Biochemist: The target is metallo-beta-lactamase domain-containing protein 1, from Hymenoptera.

Target sequence: MLDVVVLFNGYSKRLSHNRTDANCTCTLIKGPKTIIVDTMTAWDRERLVEALERHNVQPRNIDYVVCTHGHADHIGNNNLFLNAEHIVGYGVHQGTIFYEKQLQDEDYQLCNGVSITATPGHTYEDVTVLVEAGTGRESVKYAITGDLFEKEEDVADPSLWKEVGTFALRKIQTSSRLRIMKYADYIIPGHGPMFRTNDALIRLLENQTDGE

Starting minibinder: SRAFRRFLRRYRGYLSRRLARVIIRRYRRLRSRGERRRYVRRLNTFMFLRIEYGLDEEDLIQLIRERQ

Predicted complex (target, then binder):
Amino acid sequence: MLDVVVLFNGYSKRLSHNRTDANCTCTLIKGPKTIIVDTMTAWDRERLVEALERHNVQPRNIDYVVCTHGHADHIGNNNLFLNAEHIVGYGVHQGTIFYEKQLQDEDYQLCNGVSITATPGHTYEDVTVLVEAGTGRESVKYAITGDLFEKEEDVADPSLWKEVGTFALRKIQTSSRLRIMKYADYIIPGHGPMFRTNDALIRLLENQTDGE
Amino acid sequence: SRAFRRFLRRYRGYLSRRLARVIIRRYRRLRSRGERRRYVRRLNTFMFLRIEYGLDEEDLIQLIRERQ
Repeated sequence: MLDVVVLFNGYSKRLSHNRTDANCTCTLIKGPKTIIVDTMTAWDRERLVEALERHNVQPRNIDYVVCTHGHADHIGNNNLFLNAEHIVGYGVHQGTIFYEKQLQDEDYQLCNGVSITATPGHTYEDVTVLVEAGTGRESVKYAITGDLFEKEEDVADPSLWKEVGTFALRKIQTSSRLRIMKYADYIIPGHGPMFRTNDALIRLLENQTDGE
Repeated sequence: SRAFRRFLRRYRGYLSRRLARVIIRRYRRLRSRGERRRYVRRLNTFMFLRIEYGLDEEDLIQLIRERQ
């Protein structure tokens, strides 16, 4: 039984031309393995530990830390999880032993129903965590995307993800976004609440081109 | 080095003269083996993006140069 728990909704608010107040969505997956996806900032340490405790999880009992990419607001509490294998984008390590998964060739299966797939665009090494909860026709597919999707509103208003993305990767981000939207029933974005996919959102993505 | 030569050999058919020049010039400016190894790793990822996702040459050059 897989249980997907959003511990904290991400957010992002432009304060001025050069200042943004932001934090990422932090998601816990409970099942055959205990997995945390994106760990917020160092300033969130106490909040994060308290949230995990409320869900009967101790930091030492987390099996995997997945950071969808390596930006500062997604990696800030990785140090709490010293018994976990850490996946940051394509990079994998436990302790001081580092290696790289060949996500270009195949997805990384963490346990039954949970995998990591490459979704480049926001950075050249972004990943998405895919969770299939339930069985058969009753299964529900979640995509924990990090900043591939900033929030639901960025589907109708691409400026919201383009302003914070990597310009050279904008067309690739559009491609990765469409692939994930077509796969998932729910998207857990990087800086907003979870949202349900539907055909109208898919059509918006299909019609979008980078401002070329 | 060996990894860089292997990269150039593997992707020879995908590298225009301009792109090859940009790649080689950046490589030569890096001073440590660690920096050079990390660069080659990024180049392999960029070629994945080029082949599988259609990253065009201008955008690829921009990615290479952003670290300058």

Structural biologist: Every structure and binding outcome here is predicted, not measured.

Biochemist: What happens in the first step, changing the binder's leucine 63 to threonine?

Structural biologist: It ties with the starting design in silico, so that remains our template, the best design so far. Leu63, in helix 4, rests against the target's Ala168 and Leu169. Thr63 instead touches and hydrogen-bonds to target Tyr124, while helix 3 gains some contacts and loses others. These exchanges may cancel out.

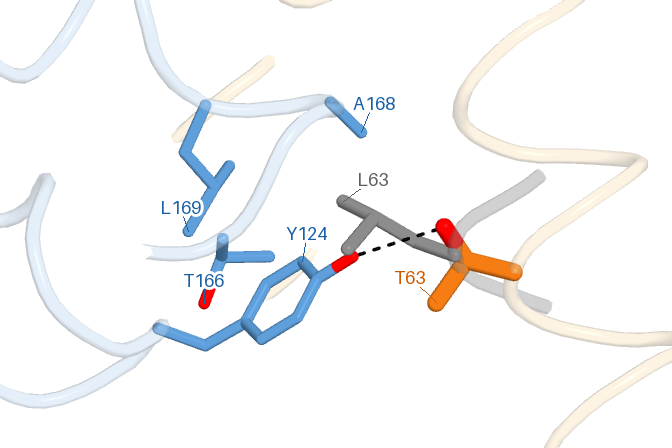
Leucine 63 to threonine, with the old side chain gray, the new one orange, and target Tyr124, Thr166, Ala168 and Leu169 blue. Throughout, dashed lines are the polar contacts of just the one model drawn; a bond that most other predictions lack is treated as absent in the text.

Biochemist: What about phenylalanine 48 to leucine together with leucine 63 to phenylalanine?

Structural biologist: The pair underperforms badly in silico and is dropped. In the template, Phe48 lies against target Gln104, and Leu63 against target Ala168 and Leu169. The variant cannot be placed reliably on the target, and neither change can be blamed alone.

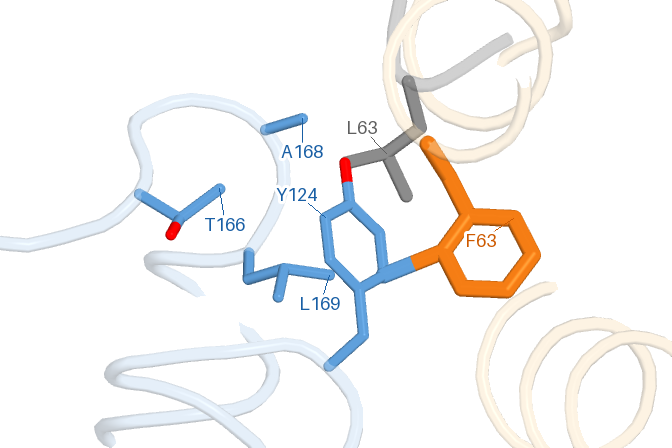
Leucine 63 to phenylalanine, near target Tyr124, Thr166, Ala168 and Leu169.

Biochemist: And arginine 42 to lysine?

Structural biologist: Performance is about level in silico, so Arg42 stays. From helix 3, either side chain leans on target Tyr124, probably because both offer its ring a long, positively charged arm.

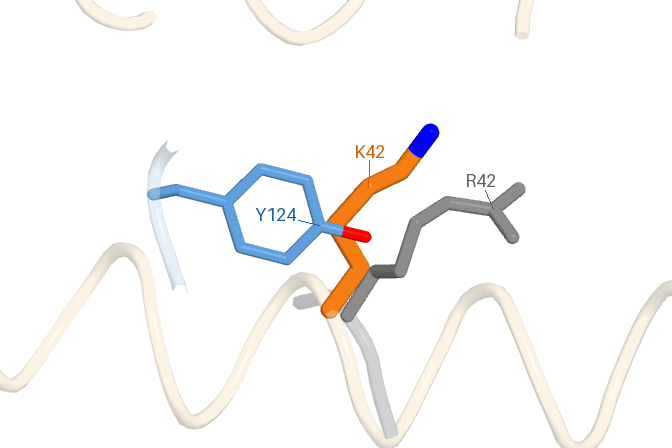
Arginine 42 to lysine, beside target Tyr124.

Biochemist: How does aspartate 59 to asparagine fare?

Structural biologist: It outperforms the template in silico and takes its place. Both residues sit against target Ala168 from helix 4, so the contacts don't explain the gain. Asparagine keeps the size and polarity without the negative charge, which might be costly next to a nonpolar methyl group.

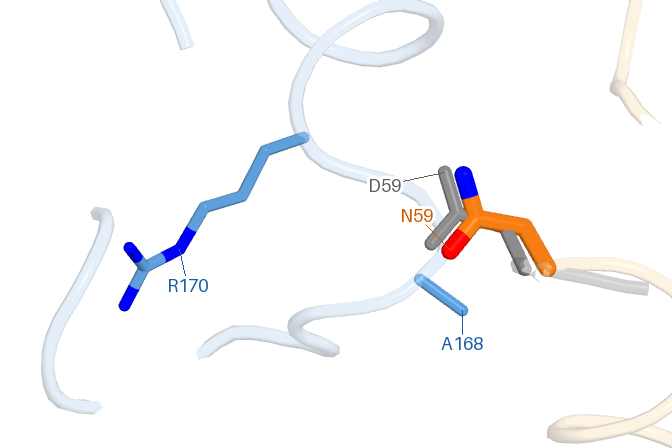
Aspartate 59 to asparagine, with target Ala168 and Arg170.

Biochemist: What comes of phenylalanine 48 to leucine plus tyrosine 53 to lysine?

Structural biologist: This step heavily underperforms in silico, and the template stands. It removes the helix 3 rings that meet target Gln104, from position 48, and target Pro120 and Ile172, from position 53. No dependable binding arrangement emerges. Losing that broad aromatic surface could be the cause, but the changes aren't tested separately.

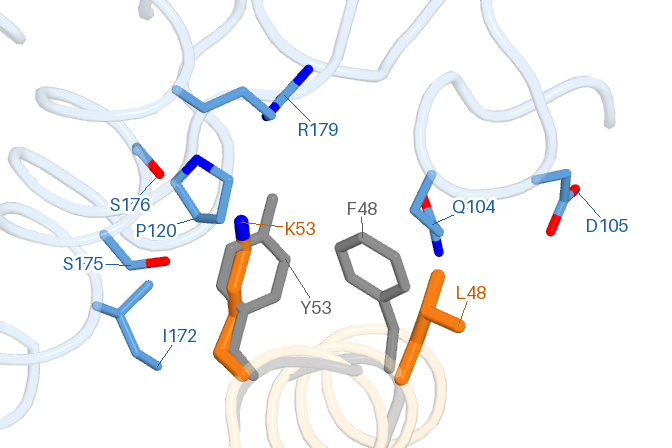
Tyrosine 53 to lysine and phenylalanine 48 to leucine, overlaid on the template's pose, with target residues including Gln104, Pro120 and Ile172.

Biochemist: And glutamine 68 to leucine, at the binder's C-terminus?

Structural biologist: Leucine underperforms in silico, so glutamine is kept. Gln68 reaches target Tyr124, whereas Leu68 finds no lasting partner. Elsewhere, binder Gln62 loses touch with target Ala168, although binder Arg42 gains a hydrogen bond to target Tyr124. Which shift matters is unclear.

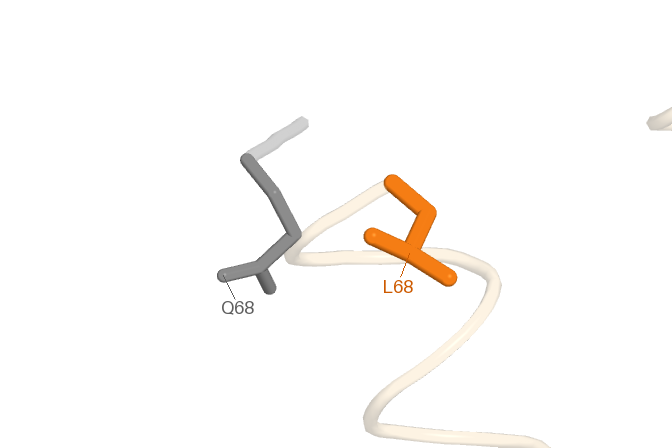
Glutamine 68 to leucine, with the old binder overlaid on the new pose and no target residue near enough to draw.

Biochemist: What does threonine 45 to isoleucine do?

Structural biologist: In silico it outperforms, and Ile45 joins Asn59 in the template. Thr45, in helix 3, touches target Tyr90 and Tyr124 and hydrogen-bonds to Gln104. Isoleucine gives up that bond, keeps both tyrosines and reaches target Glu125. A larger nonpolar side chain plausibly fits those rings better. Binder Arg41 also gains a hydrogen bond to target Gln102 and a salt bridge with Glu125, while binder Phe48 picks up target Ala118.

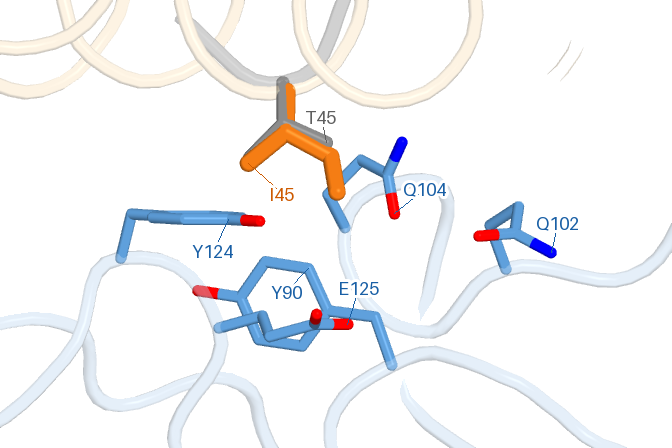
Threonine 45 to isoleucine, among target Tyr90, Gln102, Gln104, Tyr124 and Glu125.

Biochemist: And isoleucine 45 to serine?

Structural biologist: Serine underperforms by a wide margin in silico and is discarded. It retains target Tyr124 but loses Tyr90 and Glu125, and binder Arg41's salt bridge with Glu125 goes too. Serine is probably too small to fill this space.

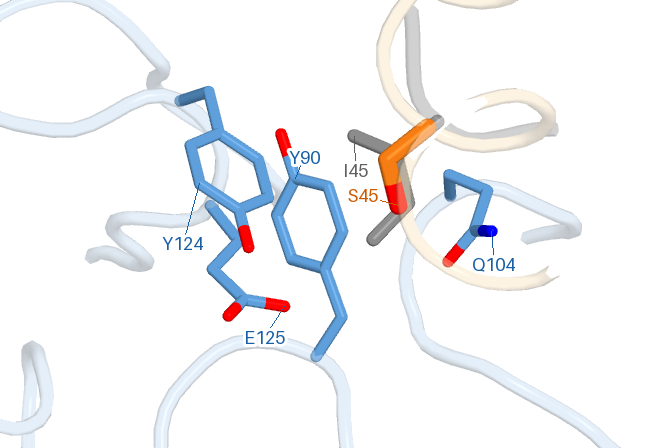
Isoleucine 45 to serine, with target Tyr90, Gln104, Tyr124 and Glu125.

Biochemist: How about leucine 63 to tyrosine?

Structural biologist: That underperforms in silico, so Leu63 stays. Tyrosine leaves target Ala168 and Leu169 and only grazes Tyr124. Binder Arg42 and Ile45 both lose that target tyrosine, and binder Arg41 loses its bond to target Gln102, though binder Phe48 gains target Pro120. Since the smaller threonine is tolerated here, the ring's bulk may be disturbing the interface.

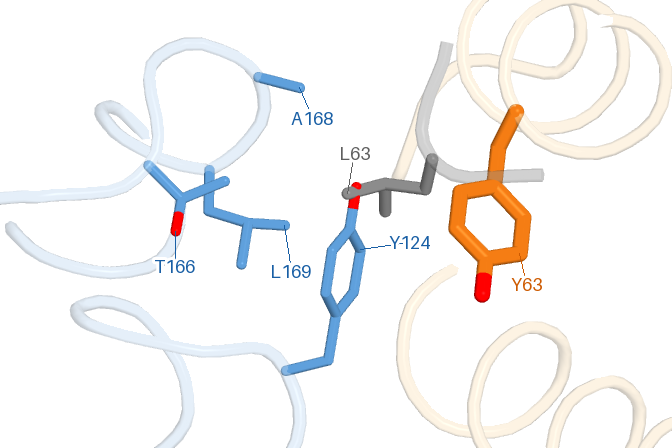
Leucine 63 to tyrosine, near target Tyr124, Thr166, Ala168 and Leu169.

Biochemist: What about phenylalanine 46 to methionine with asparagine 59 to leucine?

Structural biologist: Together they underperform severely in silico, and neither is kept. The template sets Phe46 against target Tyr124 and Asn59 against target Ala168, but the variant's placement is too uncertain to read contacts from. The lost ring, the lost amide or both could be responsible.

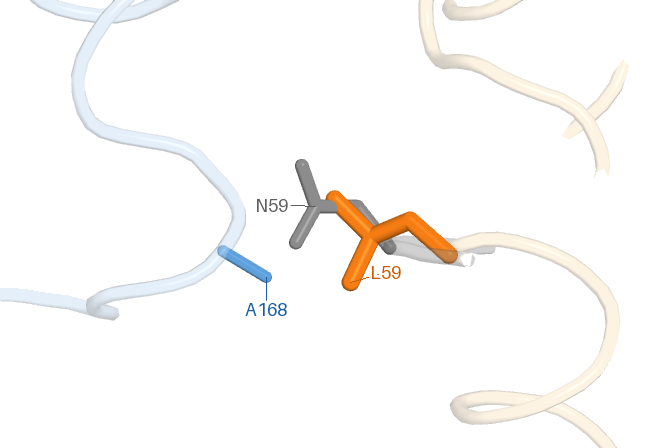
Asparagine 59 to leucine, beside target Ala168.

Biochemist: And phenylalanine 46 to tyrosine?

Structural biologist: It roughly matches the template in silico, which keeps Phe46. Either ring lies against target Tyr124, and the added hydroxyl appears to contribute little.

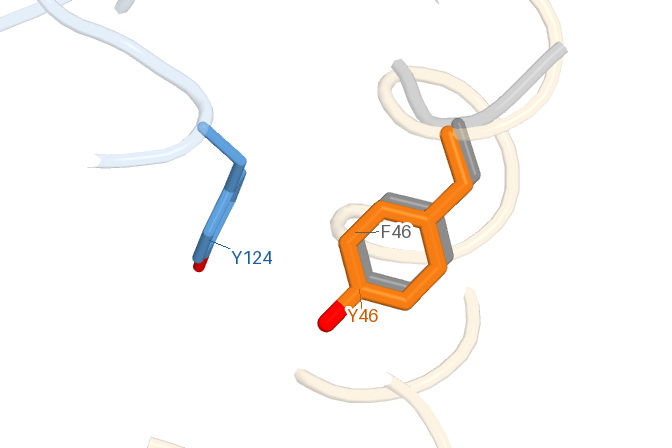
Phenylalanine 46 to tyrosine, beside target Tyr124.

Biochemist: What happens with isoleucine 45 to leucine?

Structural biologist: It underperforms sharply in silico, and Ile45 remains. Leucine still meets target Tyr90 and Tyr124 but misses Glu125. Binder Arg41 abandons target Gln102 and Glu125 for a salt bridge with Glu100, and binder Phe48 loses target Ala118. Leucine and isoleucine are isomers, so shape seems to matter: isoleucine, like threonine, branches at the beta carbon, right beside the backbone, while leucine branches farther out.

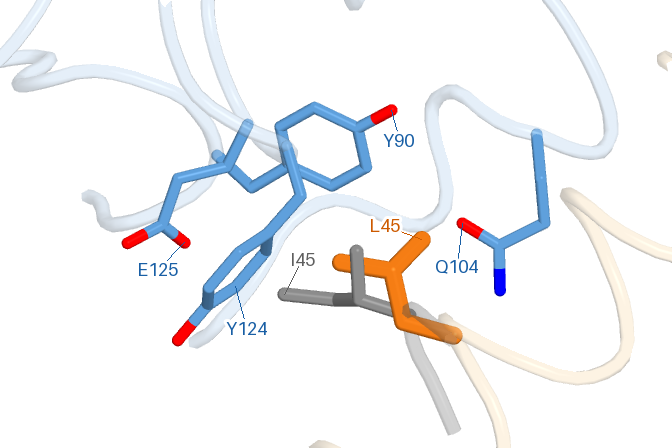
Isoleucine 45 to leucine, among target Tyr90, Gln104, Tyr124 and Glu125.

Biochemist: And asparagine 44 to threonine?

Structural biologist: This step is about neutral in silico and isn't adopted. Asn44, in helix 3, has no consistent contact with the target, and threonine merely brushes target Gln104, suggesting a peripheral position.

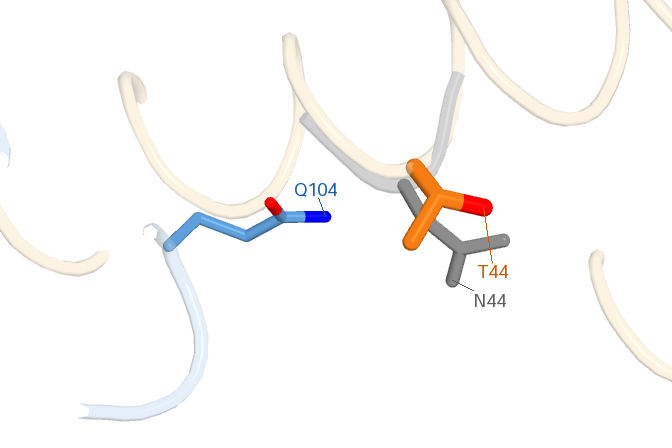
Asparagine 44 to threonine, near target Gln104.

Biochemist: How does isoleucine 45 to tyrosine do?

Structural biologist: Tyrosine greatly underperforms in silico, leaving the template unchanged. Isoleucine nestles against target Tyr90, Tyr124 and Glu125, whereas this variant yields no trustworthy complex. The ring is probably too large for the site.

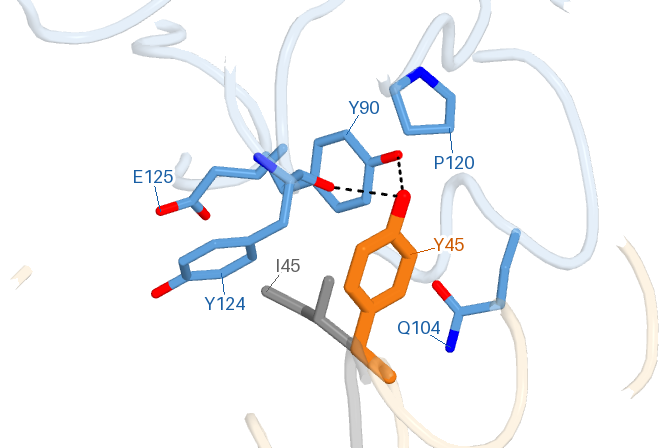
Isoleucine 45 to tyrosine, with target Tyr90, Gln104, Pro120, Tyr124 and Glu125.

Biochemist: What about glutamine 68 to valine?

Structural biologist: The two come out about even in silico, so Gln68 stays. Valine lets go of target Tyr124, and binder Phe48 loses target Ala118. Leucine at 68 gives up the same tyrosine contact on an earlier template, so that loss alone seems not to explain its poorer result.

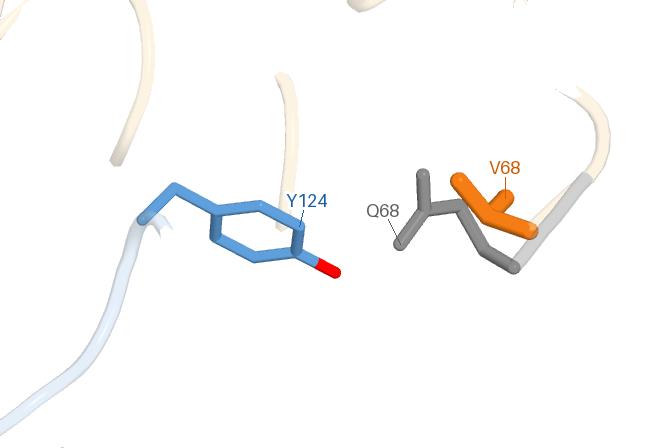
Glutamine 68 to valine, with target Tyr124.

Biochemist: And asparagine 59 to valine?

Structural biologist: In silico, valine underperforms, and Asn59 is retained. The contact with target Ala168 becomes marginal, and binder Leu63 trades that alanine for target Tyr124. Binder Arg41 and Arg42 lose target Gln102 and Tyr124 respectively, while binder Phe48 gains target Pro120. Taken with aspartate, this suggests position 59 prefers a side chain that is neutral yet polar.

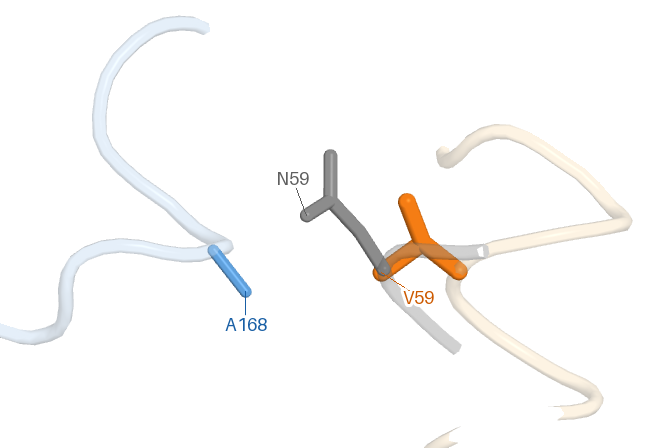
Asparagine 59 to valine, beside target Ala168.

Biochemist: What comes of phenylalanine 48 to arginine with glutamine 62 to arginine?

Structural biologist: The pair outperforms in silico and becomes the template. Phe48 lies against target Tyr90, Gln104 and Ala118. Arg48 stays against Gln104, hydrogen-bonds to its backbone and forms a salt bridge with target Asp105. In helix 4, Gln62 only skims target Phe167 and Ala168, whereas Arg62 settles onto Phe167. Binder Ile45 also gains contact and a backbone hydrogen bond with target Gln104, while binder Arg41 loses its bond to target Gln102. Charge pairing is a plausible contributor, but the credit can't be divided between the changes.

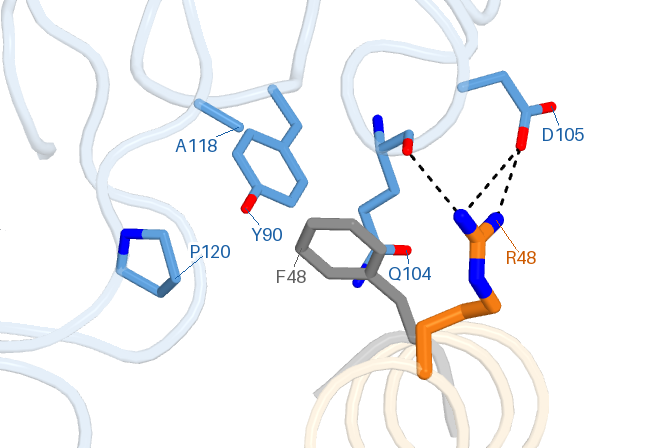
Phenylalanine 48 to arginine, among target Tyr90, Gln104, Asp105, Ala118 and Pro120.

Biochemist: And arginine 48 to glutamate?

Structural biologist: It underperforms drastically in silico, so Arg48 stays. No convincing placement on the target remains. Glutamate's side chain cannot donate arginine's hydrogen bond to the backbone of target Gln104, and it would likely repel Asp105.

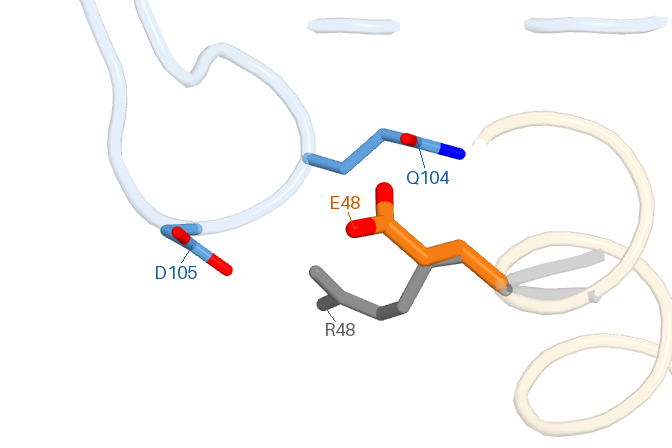
Arginine 48 to glutamate, overlaid on the template's pose, with target Gln104 and Asp105.

Biochemist: Which design is best overall?

Structural biologist: The one combining aspartate 59 to asparagine, threonine 45 to isoleucine, phenylalanine 48 to arginine and glutamine 62 to arginine. It far outperforms the start in silico, and its interface is predicted with confidence.

Final sequence: SRAFRRFLRRYRGYLSRRLARVIIRRYRRLRSRGERRRYVRRLNIFMRLRIEYGLDEENLIRLIRERQ

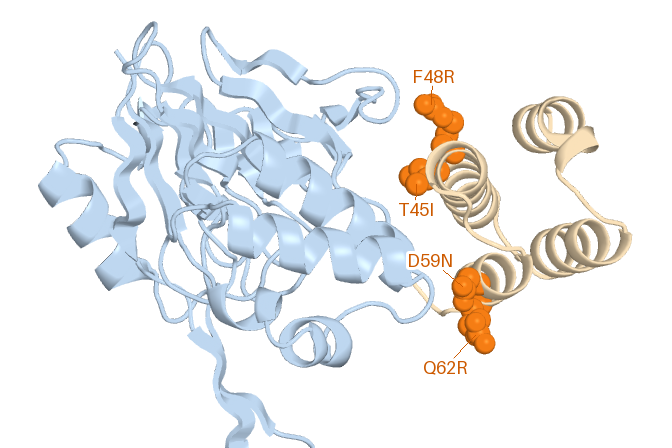
The whole final complex, with the target pale blue, the binder pale orange and side chains that differ from the start as orange spheres.

Biochemist: So what does this target want from a binder?

Structural biologist: The predictions favor a closely fitted nonpolar center on helix 3. Position 45 is demanding: beta-branched isoleucine does best against target Tyr90 and Tyr124. Tyr124 also takes phenylalanine or tyrosine at binder position 46, and arginine or lysine at 42. Binder Leu49, Tyr53 and Leu55 cover the target's Pro120 and Ile172 patch, though none is changed on its own.

Around that center, they favor positive charge facing the target's acids, with binder Arg48 at Asp105 and the unvaried Arg41 at Glu100 and Glu125. On helix 4, the favored design sets neutral, polar Asn59 against target Ala168, Leu63 against target Ala168 and Leu169, and Arg62, whose separate value is unknown, against target Phe167.

The predictions argue against serine, leucine or tyrosine at 45, glutamate at 48, aspartate or valine at 59, tyrosine at 63 and leucine at 68. Methionine at 46, leucine at 48 or 59, lysine at 53 and phenylalanine at 63 are suspect too, but only on the evidence of paired changes.